Side-chain changes in a nanobody against a Cellvibrio STAS/SEC14 domain-containing protein

The target is a STAS/SEC14 domain-containing protein from Cellvibrio, or possibly one domain of it: MDYQLVITPQDGYLHVQVEGIGNYENAVAMWKQVIEACNTHGIYNILGEQYLTRTLSTSEAFDYPRLFKEVGITHKYRIAWVDNNPRTRDITEFIRDVLTSRFIGKGKLFKNVDDAKAWLLKK

The starting nanobody, numbered sequentially rather than by an antibody scheme, is: QLQLQESGPGLVKPSETLSLTCTVSGGSVSDSSALWSWIRQPPGKGLEWIGHILHRGSTNYNPSLENRVTISVDTSKNQFSLKLSSVTAADTAVYYCARANQISPGAYDVQYRGQGTLVTVSS

The two are predicted to dock like this:
Amino acid sequence: MDYQLVITPQDGYLHVQVEGIGNYENAVAMWKQVIEACNTHGIYNILGEQYLTRTLSTSEAFDYPRLFKEVGITHKYRIAWVDNNPRTRDITEFIRDVLTSRFIGKGKLFKNVDDAKAWLLKK
Amino acid sequence: QLQLQESGPGLVKPSETLSLTCTVSGGSVSDSSALWSWIRQPPGKGLEWIGHILHRGSTNYNPSLENRVTISVDTSKNQFSLKLSSVTAADTAVYYCARANQISPGAYDVQYRGQGTLVTVSS
Repeated sequence: MDYQLVITPQDGYLHVQVEGIGNYENAVAMWKQVIEACNTHGIYNILGEQYLTRTLSTSEAFDYPRLFKEVGITHKYRIAWVDNNPRTRDITEFIRDVLTSRFIGKGKLFKNVDDAKAWLLKK
Repeated sequence: QLQLQESGPGLVKPSETLSLTCTVSGGSVSDSSALWSWIRQPPGKGLEWIGHILHRGSTNYNPSLENRVTISVDTSKNQFSLKLSSVTAADTAVYYCARANQISPGAYDVQYRGQGTLVTVSS
């Protein structure tokens, strides 16, 4: 297994932990599984923590808007994301910028879980 | 209704072994579909999956912890347990036992969780 995903429902959000190899195929699989869990639990606030040892290439990251469209991420989902590996953080920031410039999704990057949770659960 | 309760020492000295037990009530650890899981939350951080065990003893561990972790099940007491060896201050966390389901290979969804117990690693 080259990636691992653990989803834990919390009060008002899903906690999502992903580890291992980040590539386009694994990202598609991860987001599909997260969307399914959102529907199962009736929770559409997502707090993600990333512990990837490798991440997407720049060209894969540039395609993230297409990825979100394919898997069905819309403004219905509120996404707070924490990348816990400094070595992957530049690509994660690039993905945020690409998505933001195209007004895709309702998401934000944070340095720590407490700030992410506070923003995620704001009205 | 399924309930999970953690028990064990709240203080562990560095280099020693952290040992916790989860008592299951309102259900059975012999349920063949259940992944009896341990999760922790270090101060100011998100949830970290430690590992799980099936009723017949098959285990899966977080690769970052696998050389220090042992999870076991005692069907006669309807319990499962965690041992984490060679602890340091980084292992201070709230520890939860949980019942999870497998969504797909490498992907897990936590269905039930205990209240959690704080374990502090300190001299």

All structures and effects on binding described here are computed predictions, not measurements.

The first design puts isoleucine in place of the binder's Val110, in CDR3, and it underperforms in silico against the starting nanobody, which serves as the baseline. Val110 forms a backbone hydrogen bond with target Ile7 and rests against target Thr8. Isoleucine is only one carbon larger, yet the variant cannot be placed reliably on the target, so the cause is unclear.

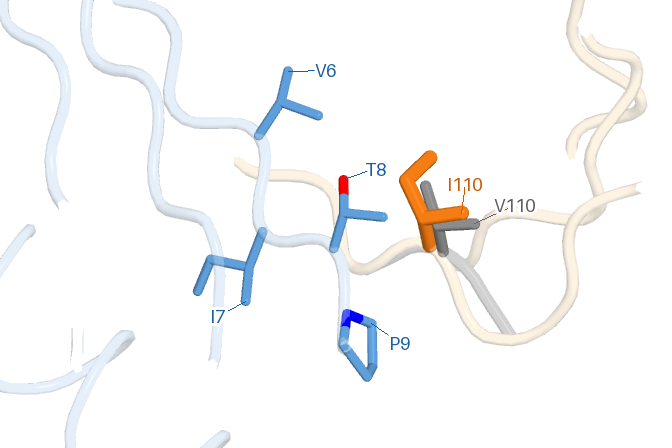
Isoleucine in place of binder Val110 near target Val6, Ile7, Thr8 and Pro9, with the old side chain gray, the new one orange and target residues blue. Only one of the repeated predictions is pictured each time, with dashes for its possible hydrogen bonds; a bond that most other predictions lack is treated as absent in the text.

With methionine in place of the binder's Ala107, also in CDR3, the modelled interaction gets much weaker. The small alanine sits against target Leu5, between binder residues that hydrogen-bond to the backbone of that target strand. A long side chain may push the backbones apart, although the variant's binding mode is too uncertain to confirm this.

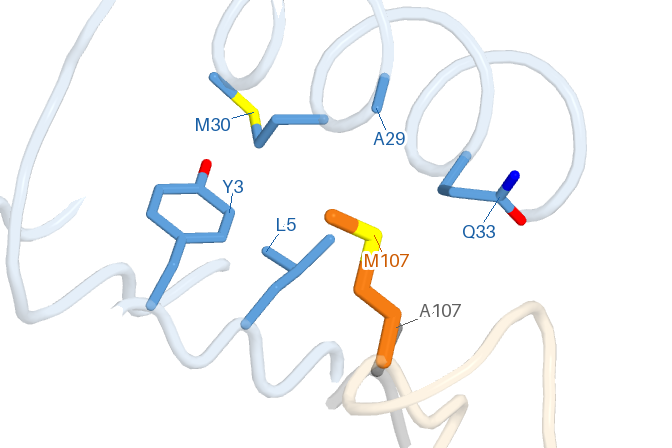
Methionine in place of binder Ala107, with target Tyr3, Leu5, Ala29, Met30 and Gln33.

Valine in place of the same Ala107 is predicted to destabilize the complex, though less than methionine. No dependable arrangement emerges to show whether the contact with target Leu5 survives. Both replacements are hydrophobic and larger than alanine, which suggests that space is limited here.

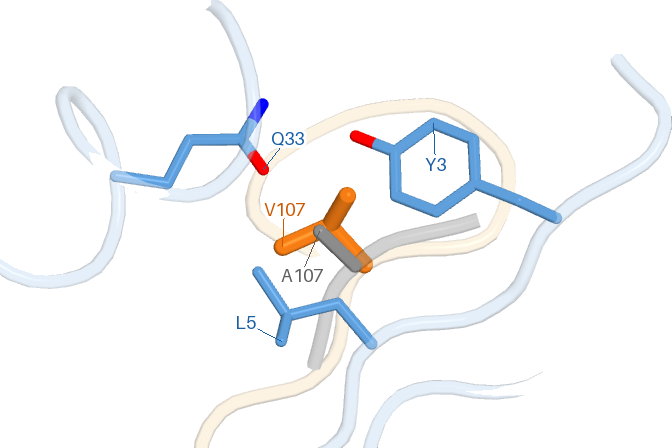
Valine in place of binder Ala107, with target Tyr3, Leu5 and Gln33.

Lysine in place of the binder's Val110 underperforms the baseline by a wide margin in silico. Its contacts cannot be assigned with confidence. A long, charged side chain is plausibly a poor substitute for compact valine against target Thr8, especially if binding would partly shield the charge from water.

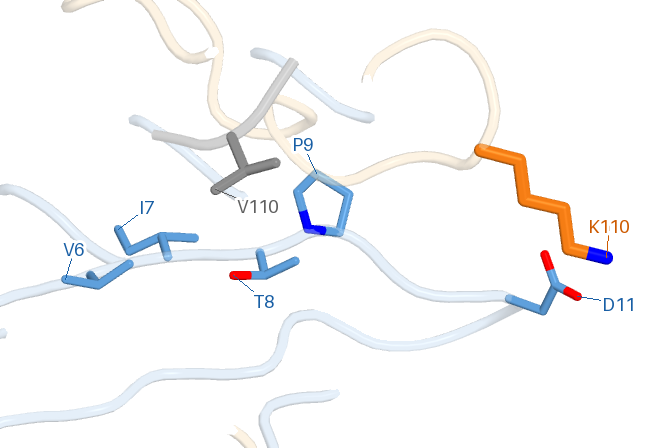
Lysine in place of binder Val110, laid onto the earlier design's pose, with target Val6, Ile7, Thr8, Pro9 and Asp11.

Putting valine in place of the binder's Tyr108, in CDR3, makes the modelled interaction weaker. Tyr108 lies against target Gln4, and its backbone hydrogen-bonds with those of target Leu5 and Ile7. Valine generally suits such strand-like pairing but offers much less surface than an aromatic ring. That may be the cost, though the variant's position on the target is unresolved.

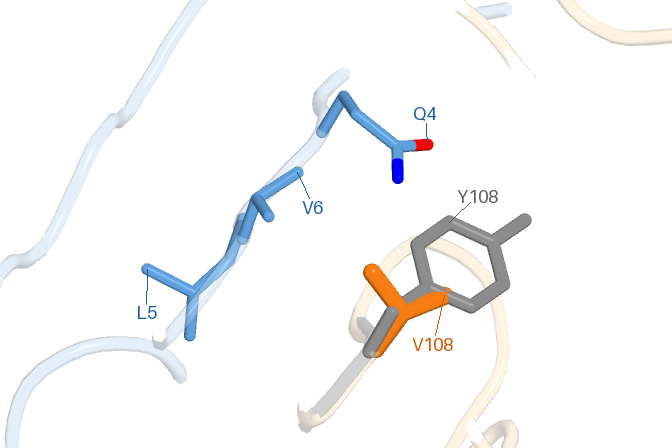
Valine in place of binder Tyr108, with target Gln4, Leu5 and Val6.

Leucine in place of Tyr108 also underperforms in silico, again without a trustworthy bound structure. Since neither aliphatic residue matches tyrosine, its flat ring or its hydroxyl probably supplies something that hydrophobicity alone does not. The starting nanobody remains the baseline.

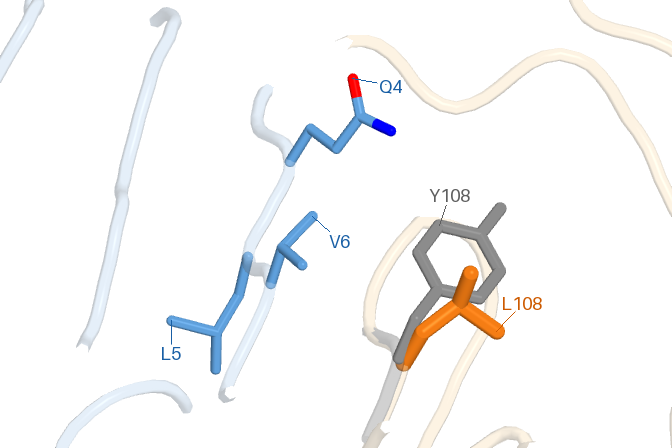
Leucine in place of binder Tyr108, with target Gln4, Leu5 and Val6.

Glycine in place of the binder's Ser104, in CDR3, is predicted to stabilize the complex. Serine hydrogen-bonds to Gln33 on a target helix, whereas glycine only grazes that residue, so the contacts do not explain the gain. Glycine's wider range of backbone angles may let the loop settle more comfortably. This design becomes the baseline.

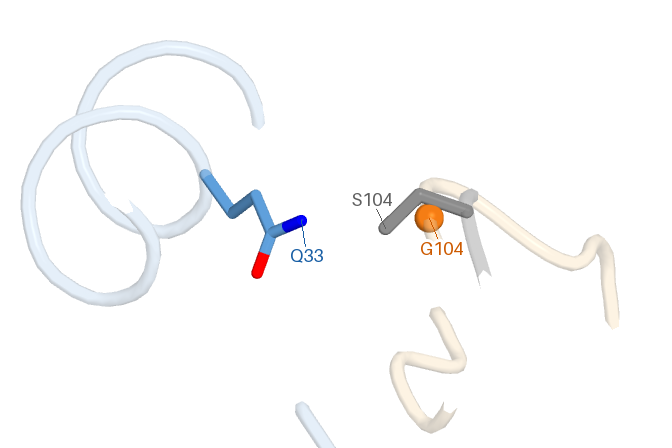
Glycine in place of binder Ser104, with target Gln33.

With isoleucine in place of the binder's Asp109, in CDR3, the modelled interaction gets stronger. Aspartate touches and hydrogen-bonds to His41 on a target helix, while isoleucine instead nestles against Ile7 and Pro9 on the target strand. Covering these nonpolar side chains seems to be worth more than the polar contact, and a beta-branched residue also suits an extended backbone. The change is kept.

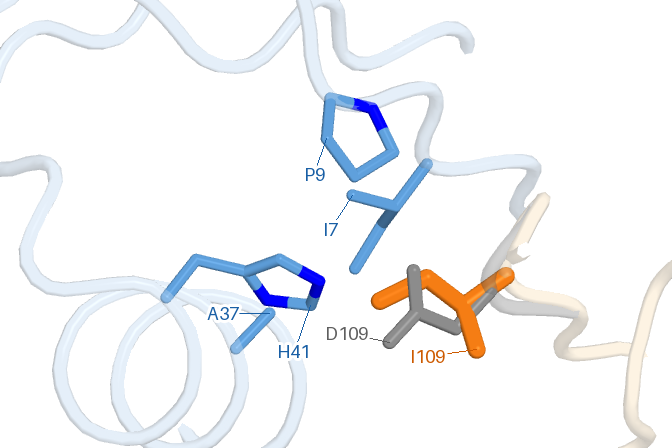
Isoleucine in place of binder Asp109, with target Ile7, Pro9, Ala37 and His41.

The next design has phenylalanine in place of the binder's Asn60, in CDR2, and it outperforms the baseline in silico. Asparagine scarcely reaches target Gln4, but the ring lies against both Gln4 and Glu19, whose side chains offer nonpolar carbons beneath their polar tips. Elsewhere, binder Trp49 gains contact with target Tyr51, while binder Leu47 and Tyr108 lose their packing against target His15 and Gln4, respectively. The benefit may come from the ring itself or from this wider adjustment. Phe60 joins Gly104 and Ile109 in the baseline.

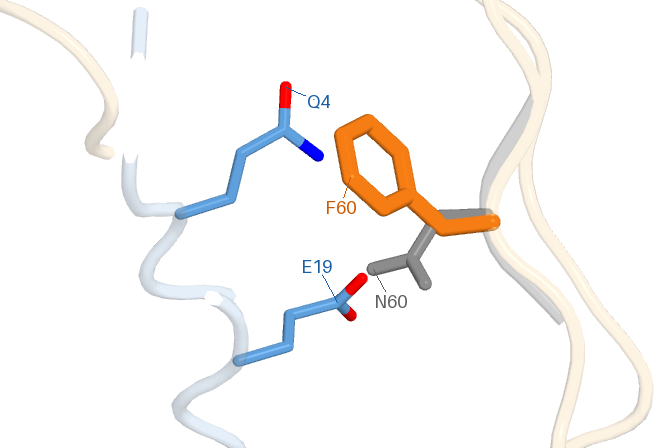
Phenylalanine in place of binder Asn60, with the old binder laid onto the new pose and target Gln4 and Glu19 drawn.

Isoleucine in place of the binder's Val110, now on the updated baseline, again gives a weaker modelled interaction. This time the contacts can be read: isoleucine keeps the backbone bond to target Ile7 and the packing against Thr8, and it also reaches Val6. However, binder Trp49 loses contact with target Tyr51. Extra bulk at this position may disturb the fit elsewhere, and valine stays.

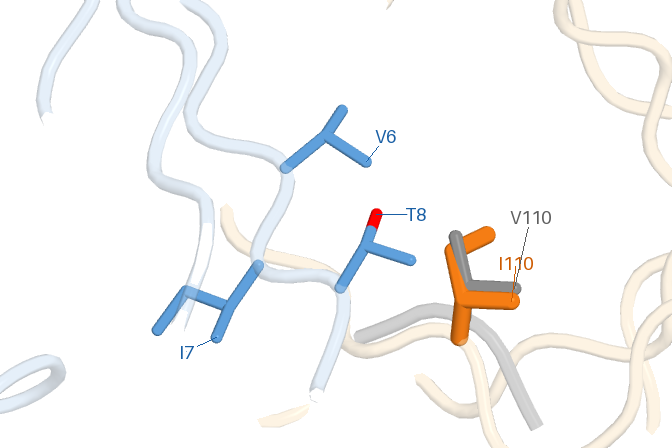
Isoleucine in place of binder Val110, with target Val6, Ile7 and Thr8.

Leucine in place of the binder's Ala100, in CDR3, is predicted to destabilize the complex. Alanine brushes target Val6, and leucine, despite its size, finds no lasting contact. Binder Trp49 also comes away from target Gln17 and Tyr51, and binder Phe60 from target Gln4. The larger side chain may alter how the nanobody sits, and the change is dropped.

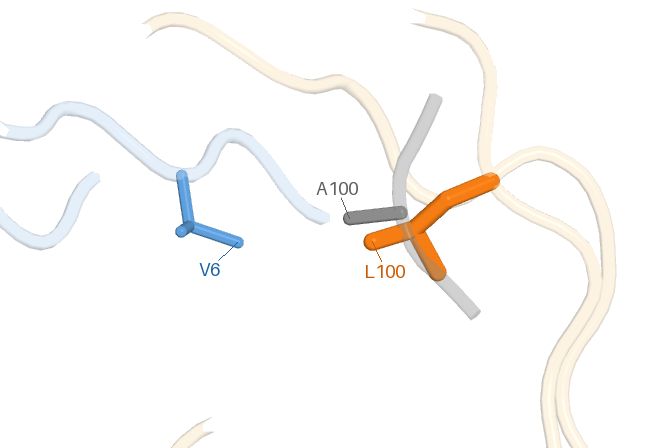
Leucine in place of binder Ala100, with target Val6.

With lysine in place of the binder's Ser33, in CDR1, the design outperforms the baseline in silico. Neither residue makes persistent contact with the target, so the contacts offer no explanation. An effect on loop shape or longer-range electrostatics is possible. Lys33 is carried forward.

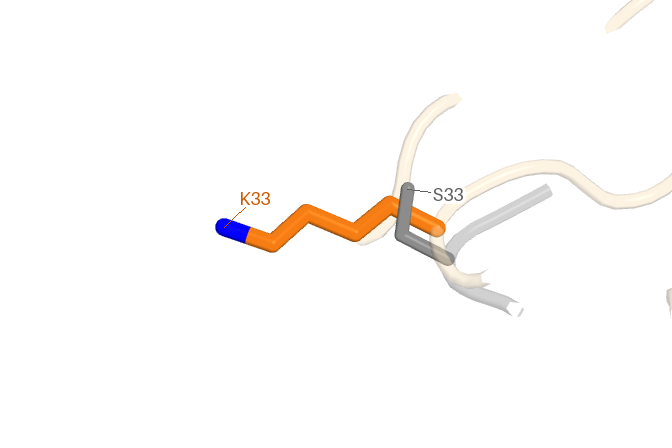
Lysine in place of binder Ser33, with no target residue close enough to be drawn.

Phenylalanine in place of the binder's Leu35, in CDR1, makes the modelled interaction much weaker. Leucine lightly touches target Gln4 and Val6, whereas phenylalanine has no consistent partner and the nanobody shifts on the target. Binder Leu47 now meets target Thr8 and His15, and binder Trp49 trades target Gln17 and Tyr51 for Gln4. The hydrogen bond from binder His52 to target Glu19 is lost. The ring appears incompatible with the baseline's orientation, so leucine is retained.

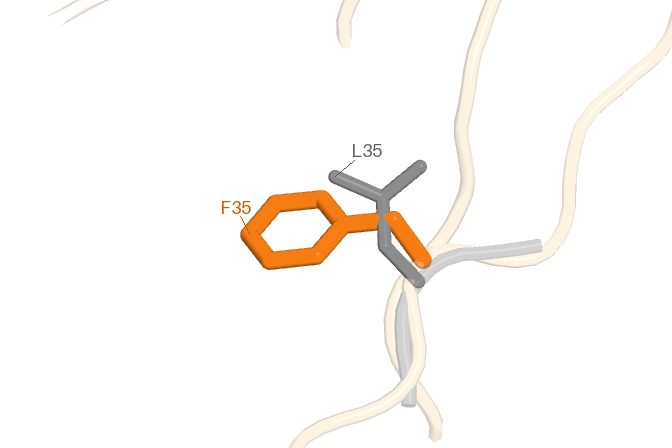
Phenylalanine in place of binder Leu35, with the old binder laid onto the new pose and no target residue close enough to be drawn.

Threonine in place of the binder's Leu54, in CDR2, underperforms in silico. Leucine's marginal contact with target Gln4 disappears, as does the hydrogen bond between binder His52 and target Glu19. Leu54 may therefore help to position the nearby histidine in a way that a shorter, more polar residue cannot. The baseline is unchanged.

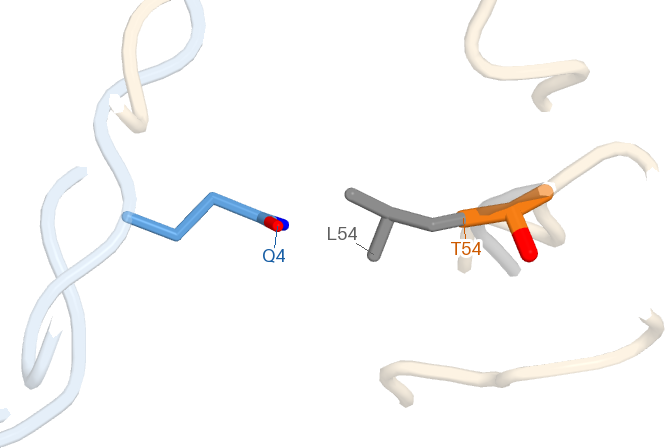
Threonine in place of binder Leu54, with target Gln4.

Threonine in place of the binder's Leu35 is predicted to destabilize the complex greatly. It does not maintain leucine's glancing contacts with target Gln4 and Val6. Binder His52 gains a hydrogen bond to target Gln4, but binder Trp49 separates from target Tyr51. With both a larger aromatic and a smaller polar residue faring badly, leucine's particular shape probably supports the surrounding binding surface.

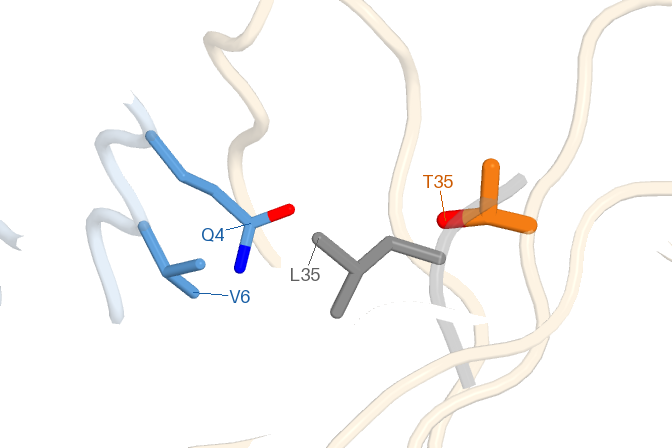
Threonine in place of binder Leu35, with target Gln4 and Val6.

The best design overall has lysine in place of Ser33, phenylalanine in place of Asn60, glycine in place of Ser104 and isoleucine in place of Asp109. It far outperforms the starting nanobody in silico, and its interface is predicted with confidence.

Its sequence is: QLQLQESGPGLVKPSETLSLTCTVSGGSVSDSKALWSWIRQPPGKGLEWIGHILHRGSTFYNPSLENRVTISVDTSKNQFSLKLSSVTAADTAVYYCARANQIGPGAYIVQYRGQGTLVTVSS

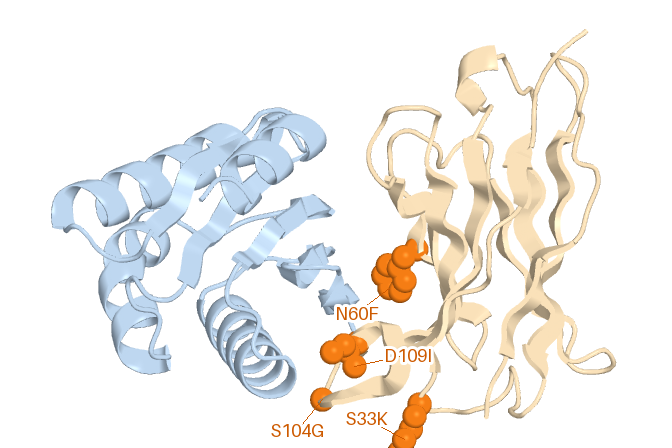
The whole final complex, with the target pale blue, the binder pale orange and the side chains that differ from the start shown as orange spheres.

Against this target, the predictions favor a CDR3 that pairs backbone to backbone with the strand containing target Leu5 and Ile7, using binder Gly106, Tyr108 and Val110. Along this part of the binder, they prefer a small alanine at 107 against target Leu5 and Gln33, tyrosine over aliphatic residues at 108, hydrophobic isoleucine at 109 against target Ile7 and Pro9, and compact valine at 110 against target Thr8. Glycine is preferred to serine at 104, between binder Ile103 and Pro105, which touch target Gln33 and Met1, respectively.

The predictions also favor a second patch built from CDR2 and the framework. Here an aromatic ring at binder position 60 covers target Gln4 and Glu19, binder Trp49 lies across target Gln17, Glu19 and Tyr51, and binder His52 hydrogen-bonds to Glu19. Binder Pro63 also meets Tyr51, and the backbone of binder Gly46 bonds to target Asp114. Of these binder positions only 60 is varied, so the importance of the others is inferred from the structure.

Away from the main contacts, the computed results favor lysine at binder position 33 and leucine at 35 and 54. They argue against adding bulk at 100, 107 or 110, and against assuming that a residue is free to change because it hardly touches the target. A new local contact is no guarantee of a stronger modelled interaction, particularly when binder Trp49 loses its contact with target Tyr51.